Designing a minibinder for an HPF/RaiA family protein

The target is a ribosome-associated protein of the HPF/RaiA family from Alphaproteobacteria, or possibly one domain of it. The site spans a face of beta strands, the adjoining loops and part of a helix.

Target sequence: MDVQINSDNVTDFRSDNVQTAEDQIRSRLDRFSRRLTRVELHLRDHDGPQTRTADGLEAMLEARPAGGQPLAVSHKAREPLEALGGALAKLVARLDSAFGKADRVRVAN

The starting binder, 71 residues long: QNFASYSDEEVMEAFIRLYWDKPVSERLRRASPELARLFDEFDRAMDRNDGIDADEGLAFVQRYLAIAAAQ

Predicted starting complex, target first:
Amino acid sequence: MDVQINSDNVTDFRSDNVQTAEDQIRSRLDRFSRRLTRVELHLRDHDGPQTRTADGLEAMLEARPAGGQPLAVSHKAREPLEALGGALAKLVARLDSAFGKADRVRVAN
Amino acid sequence: QNFASYSDEEVMEAFIRLYWDKPVSERLRRASPELARLFDEFDRAMDRNDGIDADEGLAFVQRYLAIAAAQ
């Protein structure tokens, strides 16, 4: 599973944050790692550098399954790693739905 | 019906470049009222649906191209 982080538009997102973000992505998606070829993080700042609102940062995660359609989720928060955490939770839920049909023993309706 | 030979991955890449990449998306949002409305519509869809898939990305790109062709 390749992980790419696109954070050029967020000036306070430095190399230590990039490593932390990659580690979080790999940890949270570990059980899907054989089914994903690539995961991309995209960050953007809605407020600009002088303003810090609760929804000022946004993270989008794009996931590319080895055998399915790509999908993207997003989450807004005050801080970049908080936005990533929310987007990861959404992505896990979407991947569970997308893959659960194929992998799980049938559950009674 | 025959459509452009874009893969699902190419569609998502085009969607991200147009919708998400801030230098591009900010210019497009300001370029016309029709583009501004398209972007606002997809802002709401991203919020309501907790994301999009390649079919939704294709719809965005197709609507963008239709608006651009009408200019």

Every structure and outcome here is a computational prediction, and nothing has been measured in an assay. Each variant makes one swap in the best binder so far, called the reference.

1. Problem: Binder I16, in helix 1, rests against target H42, M60 and E62. What's the likely effect of I to N at position 16? Solution: Likely a loss in binding, so I16 stays. Asparagine hydrogen-bonds to target E62 but leaves H42 and M60, while binder W20 picks up target S74. The polar bond probably cannot repay the lost nonpolar packing.

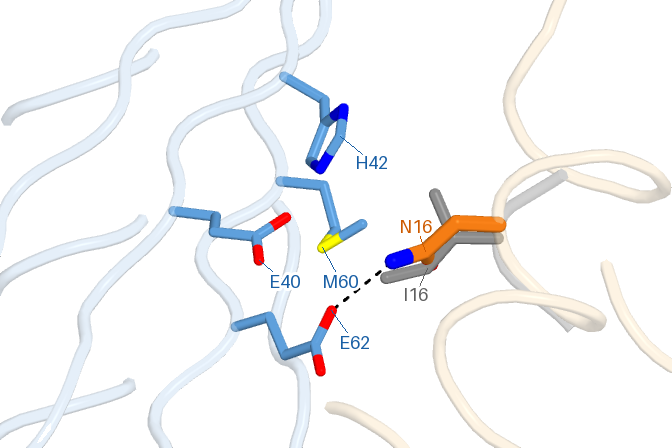
I to N at position 16, with the old side chain gray, the new one orange, and target E40, H42, M60 and E62 blue. Throughout, dashed lines are the polar contacts of just the one model drawn; the discussion ignores those that don't recur across predictions.

2. Problem: Binder W20, in helix 1, lies across target H42, L43, R44, E58, A59 and M60. Would swapping W to F at position 20 be an upgrade for binding? Solution: No, a large predicted downgrade, and W20 stays. The variant cannot be placed reliably on the target. The smaller ring presumably covers too little of these strands.

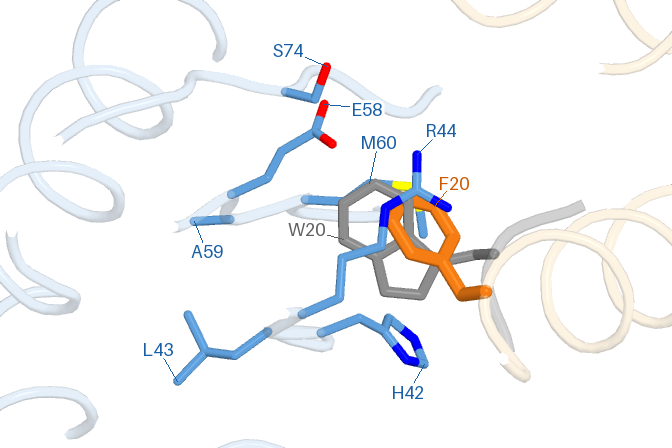
W to F at position 20, overlaid on the earlier design's pose, with target H42, R44, E58 and M60.

3. Problem: Binder M12, in helix 1, touches target P70 and L71. Claim: M to F at position 12 makes a better binder. Agree or disagree? Solution: Disagree; it is predicted to be about equal, and the reference stands. Phenylalanine keeps target P70 and loses L71. Among other shifts, binder R17 forms a salt bridge with target E40, while binder E13 nears the like charge of target E62. Another hydrophobic side chain seems acceptable, with gains and losses cancelling.

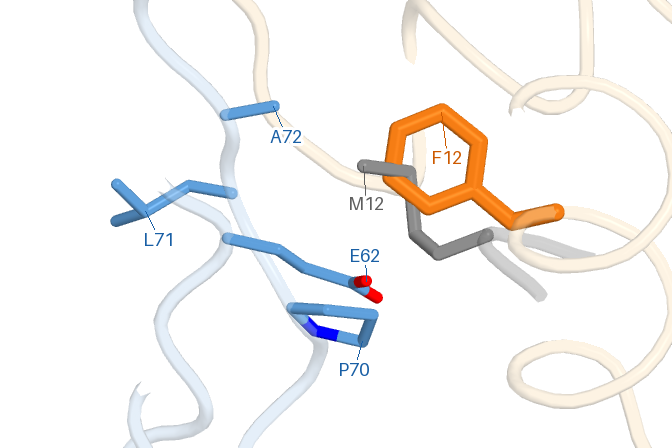
M to F at position 12, beside target E62, P70, L71 and A72.

4. Problem: Binder G51, in a loop, only grazes target A72, V73 and R94. G to L at position 51: good idea or bad idea? Solution: Bad idea; predicted binding drops sharply, so glycine remains. No dependable bound arrangement emerges. Leucine may crowd the target or distort the loop where binder I52 pairs with the backbone of target A72.

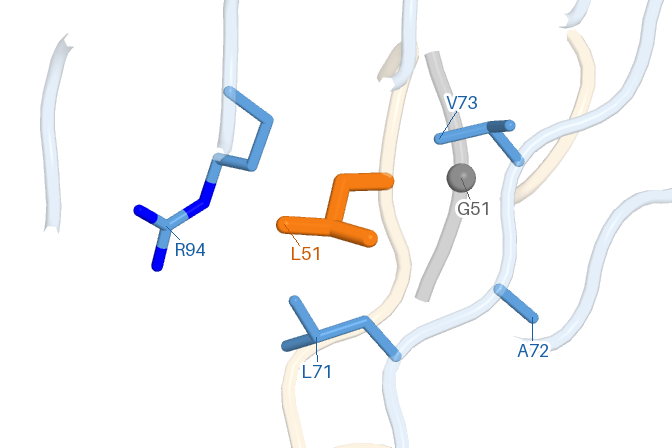
G to L at position 51, with target L71, A72, V73 and R94.

5. Problem: Binder D50, in the same loop, leans on target K90 and has a backbone hydrogen bond with target R94. Could D to E at position 50 cost the binder some grip? Solution: No, the modelled grip tightens, and this becomes the reference. Glutamate keeps the R94 bond and leaves K90, while binder D53 gains a salt bridge to R94. The longer side chain may place its negative charge more comfortably near this positive patch.

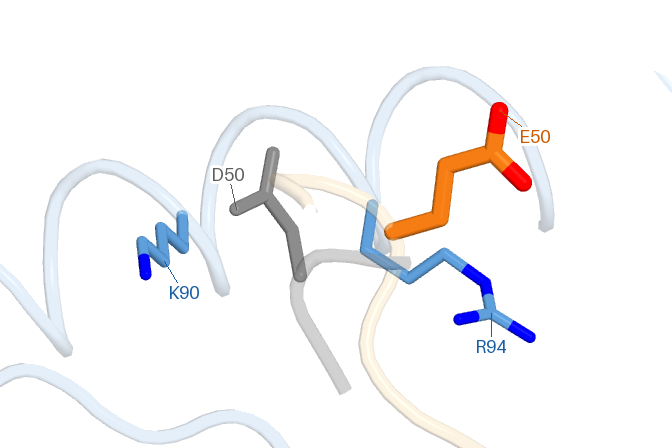
D to E at position 50, near target K90 and R94.

6. Problem: Binder E9, in helix 1, sits against target R64. Should E to D at position 9 be considered a downgrade? Solution: Yes, a large predicted downgrade, so E9 stays. Aspartate still touches R64 and adds a salt bridge to it, but binder D8, M12 and W20 lose contact with target P70, L71 and A59, respectively. Reaching the arginine with a shorter side chain may pull helix 1 out of position.

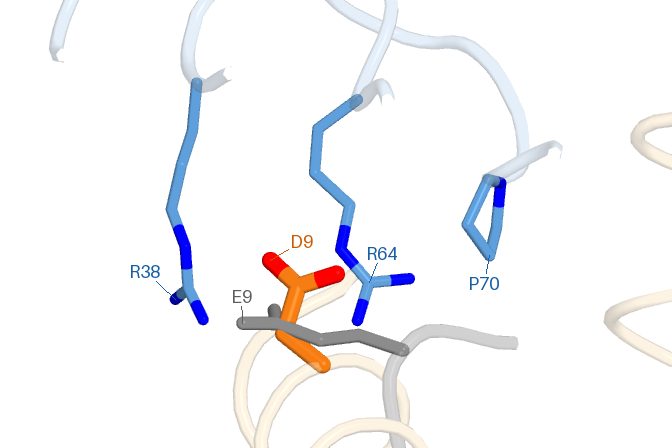
E to D at position 9, with target R38, R64 and P70.

7. Problem: Binder E50 has its backbone hydrogen bond with target R94. What's the likely effect of E to Q at position 50? Solution: Likely a loss in binding, and glutamate is retained. Glutamine touches target K90 but lacks the R94 bond. Binder M46 loses target M60 and V73, and binder M12 trades target L71 for E62. Since the two side chains are similar in size, the missing charge is the probable cause.

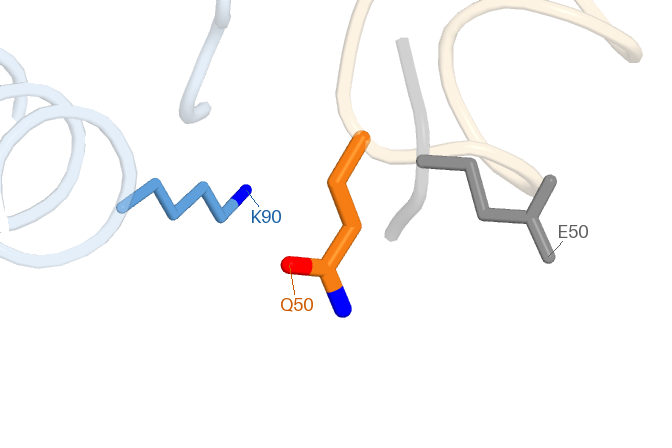
E to Q at position 50, with the old binder overlaid on the new pose beside target K90.

8. Problem: Binder D53, in the loop before helix 4, forms a salt bridge with target R94. Suppose someone swaps D to T at position 53. Is that an upgrade? Solution: Yes, a predicted upgrade, and it is carried forward. Threonine only brushes target Q69, P70, L71 and R94. Binder M46 gains a backbone hydrogen bond with target S74, and binder M12 moves from target L71 to E62. Threonine's own contacts do not explain the gain; perhaps its branched side chain favors an extended loop shape.

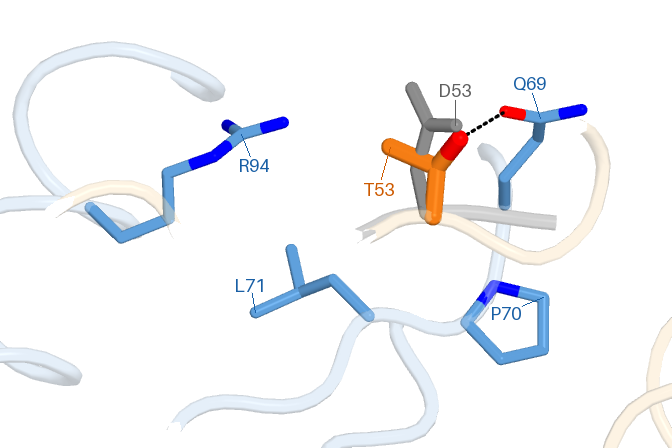
D to T at position 53, among target Q69, P70, L71 and R94.

9. Problem: Binder Y19, in helix 1, has a backbone hydrogen bond with target R44. Claim: Y to H at position 19 beats the reference. Agree or disagree? Solution: Disagree; it is expected to bind far worse, so Y19 stays. Its placement on the target is uncertain. The smaller ring may fail to supply tyrosine's bulk or the reach of its hydroxyl.

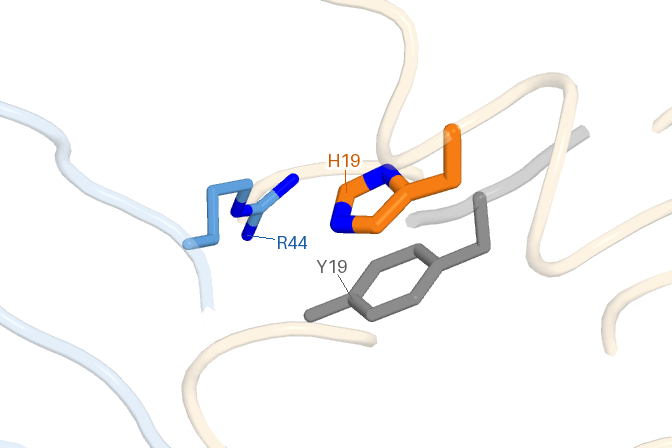
Y to H at position 19, next to target R44.

10. Problem: Binder loop residue E50 still has its backbone bond with target R94. E to A at position 50: good idea or bad idea? Solution: Bad idea; computed binding falls steeply, and the reference holds. The R94 bond survives, but binder M46 loses its bond with target S74, and binder R29 moves away from target R44. As with glutamine, removing the negative charge near target K90 and R94 probably hurts, and alanine also gives up length.

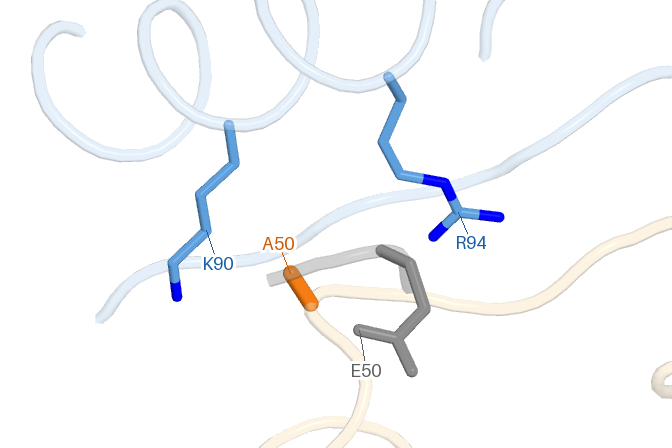
E to A at position 50, with target K90 and R94.

11. Problem: Binder M12 now lies against target E62 and P70. Could M to Q at position 12 cost the binder some grip? Solution: Yes, the predicted grip loosens greatly, so methionine remains. There is no trustworthy complex to inspect. Glutamine is close to methionine in size and phenylalanine is tolerated, which suggests that this spot needs a nonpolar surface.

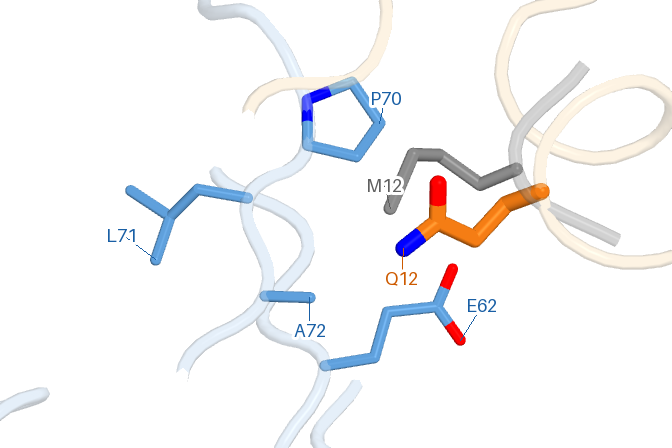
M to Q at position 12, near target E62, P70, L71 and A72.

12. Problem: Binder D43, in helix 3, makes no lasting contact with the target. Should D to L at position 43 count as a downgrade? Solution: Yes, a severe one in the prediction, and D43 stays. The variant finds no convincing position on the target. Direct contacts offer no explanation, though aspartate might support the binder's fold or attract target R44 from a distance.

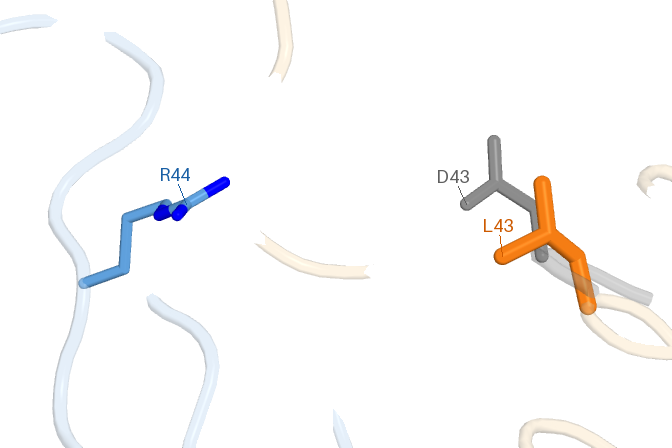
D to L at position 43, with target R44.

13. Problem: Binder I16 now touches target H42 and M60. What's the likely effect of I to Y at position 16? Solution: Likely a large loss in binding, so isoleucine is kept. Tyrosine retains both contacts and adds packing and a hydrogen bond with target E62. Among other changes, binder E9 gains a salt bridge with target R38, while binder M46 loses target A72 and S74. The bulky ring may prop helix 3 away from the strands.

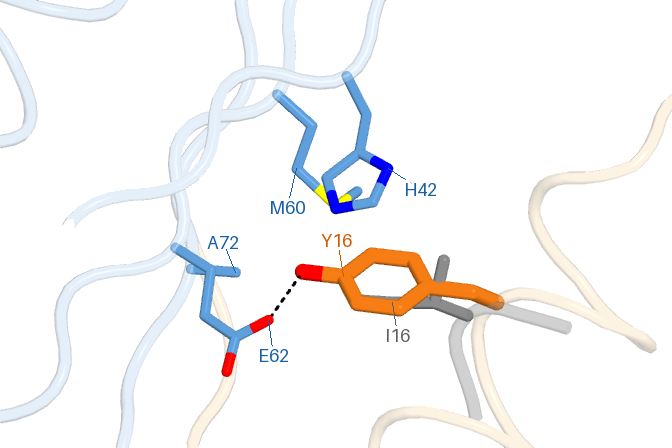
I to Y at position 16, beside target H42, M60, E62 and A72.

14. Problem: Binder Y19 has its backbone hydrogen bond with target R44. Would swapping Y to F at position 19 be an upgrade? Solution: No, a large predicted downgrade, and tyrosine remains. Phenylalanine loses the bond and scarcely meets R44. Binder D43 forms a salt bridge with that arginine as binder R29 leaves it, but binder D47 nears the like charge of target E58, and binder M46 loses target M60. Together with the histidine variant, this suggests that the hydroxyl matters.

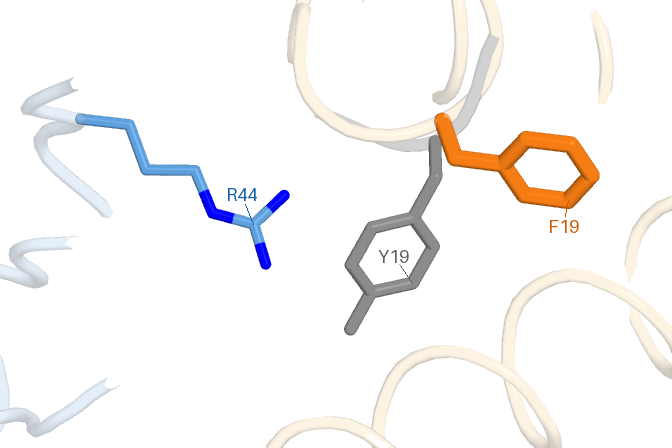
Y to F at position 19, alongside target R44.

15. Problem: Binder A54, in helix 4, touches target Q69 and pairs backbone to backbone with target P70. Claim: A to S at position 54 makes a better binder. Agree or disagree? Solution: Agree, it is predicted to bind better and becomes the reference. Serine keeps the backbone pairing, rests against P70 and hydrogen-bonds to Q69. Its small hydroxyl seems to add a polar bond without disturbing the fit.

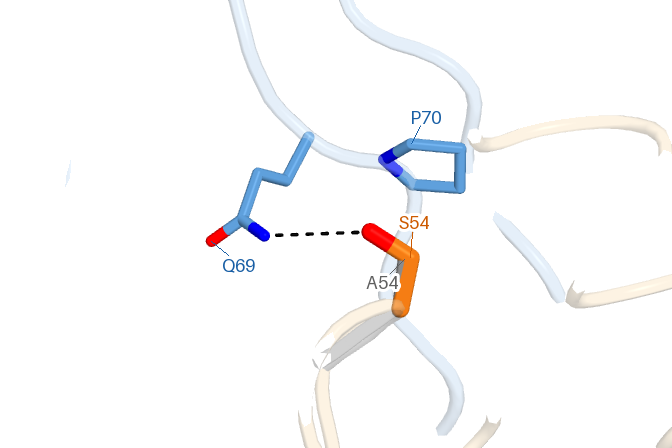
A to S at position 54, with target Q69 and P70.

16. Problem: Binder E9 now rests on target R64 and P70. E to L at position 9: good idea or bad idea? Solution: Neither, really. Predicted binding holds steady, and the reference is unchanged. Leucine keeps both contacts. Given the aspartate result, enough side chain to pack with appears to matter more here than charge.

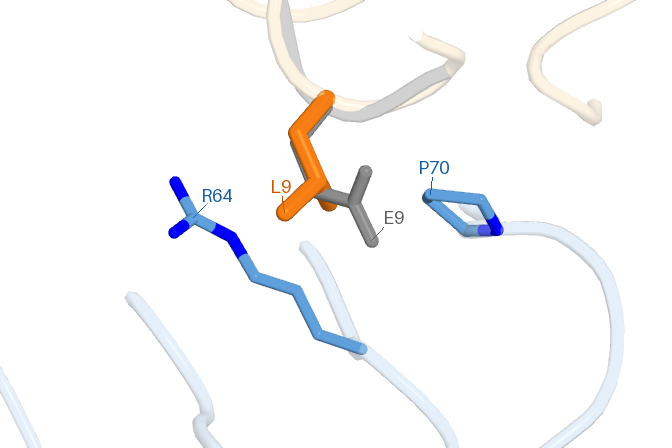
E to L at position 9, near target R64 and P70.

The best design carries D to E at position 50, D to T at position 53 and A to S at position 54. It is predicted to bind far better than the starting binder, in a confidently modelled complex.

Final sequence: QNFASYSDEEVMEAFIRLYWDKPVSERLRRASPELARLFDEFDRAMDRNEGITSDEGLAFVQRYLAIAAAQ

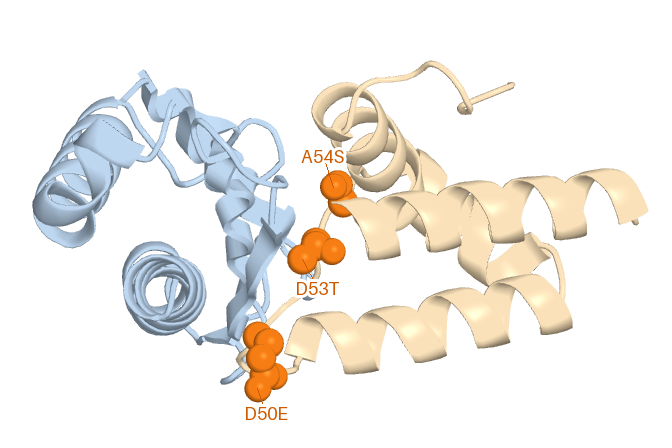
The final complex, with the target pale blue, the binder pale orange and the side chains that differ from the start as orange spheres.

The predictions favor a binder whose first helix covers the target's strands with well-fitted hydrophobic side chains. That means tryptophan at position 20, isoleucine at 16 against target H42 and M60, and methionine or phenylalanine at 12 against target P70. They also favor tyrosine at binder position 19, beside target R44, while position 9 accepts glutamate or leucine.

Further along, binder I52 and S54 pair with the backbone of target A72 and P70, and binder M46 covers target M60, A72 and V73. Here the predictions favor glutamate at binder position 50 near target K90 and R94, glycine at 51, threonine at 53, and serine at 54 to bond with target Q69.

They disfavor a polar amide at binder position 12 or 16, a bulky ring at 16, smaller side chains at 19 or 20, aspartate at 9, a neutral residue at 50, and leucine at 43 or 51. A new hydrogen bond or salt bridge appears to help only when the surrounding fit survives.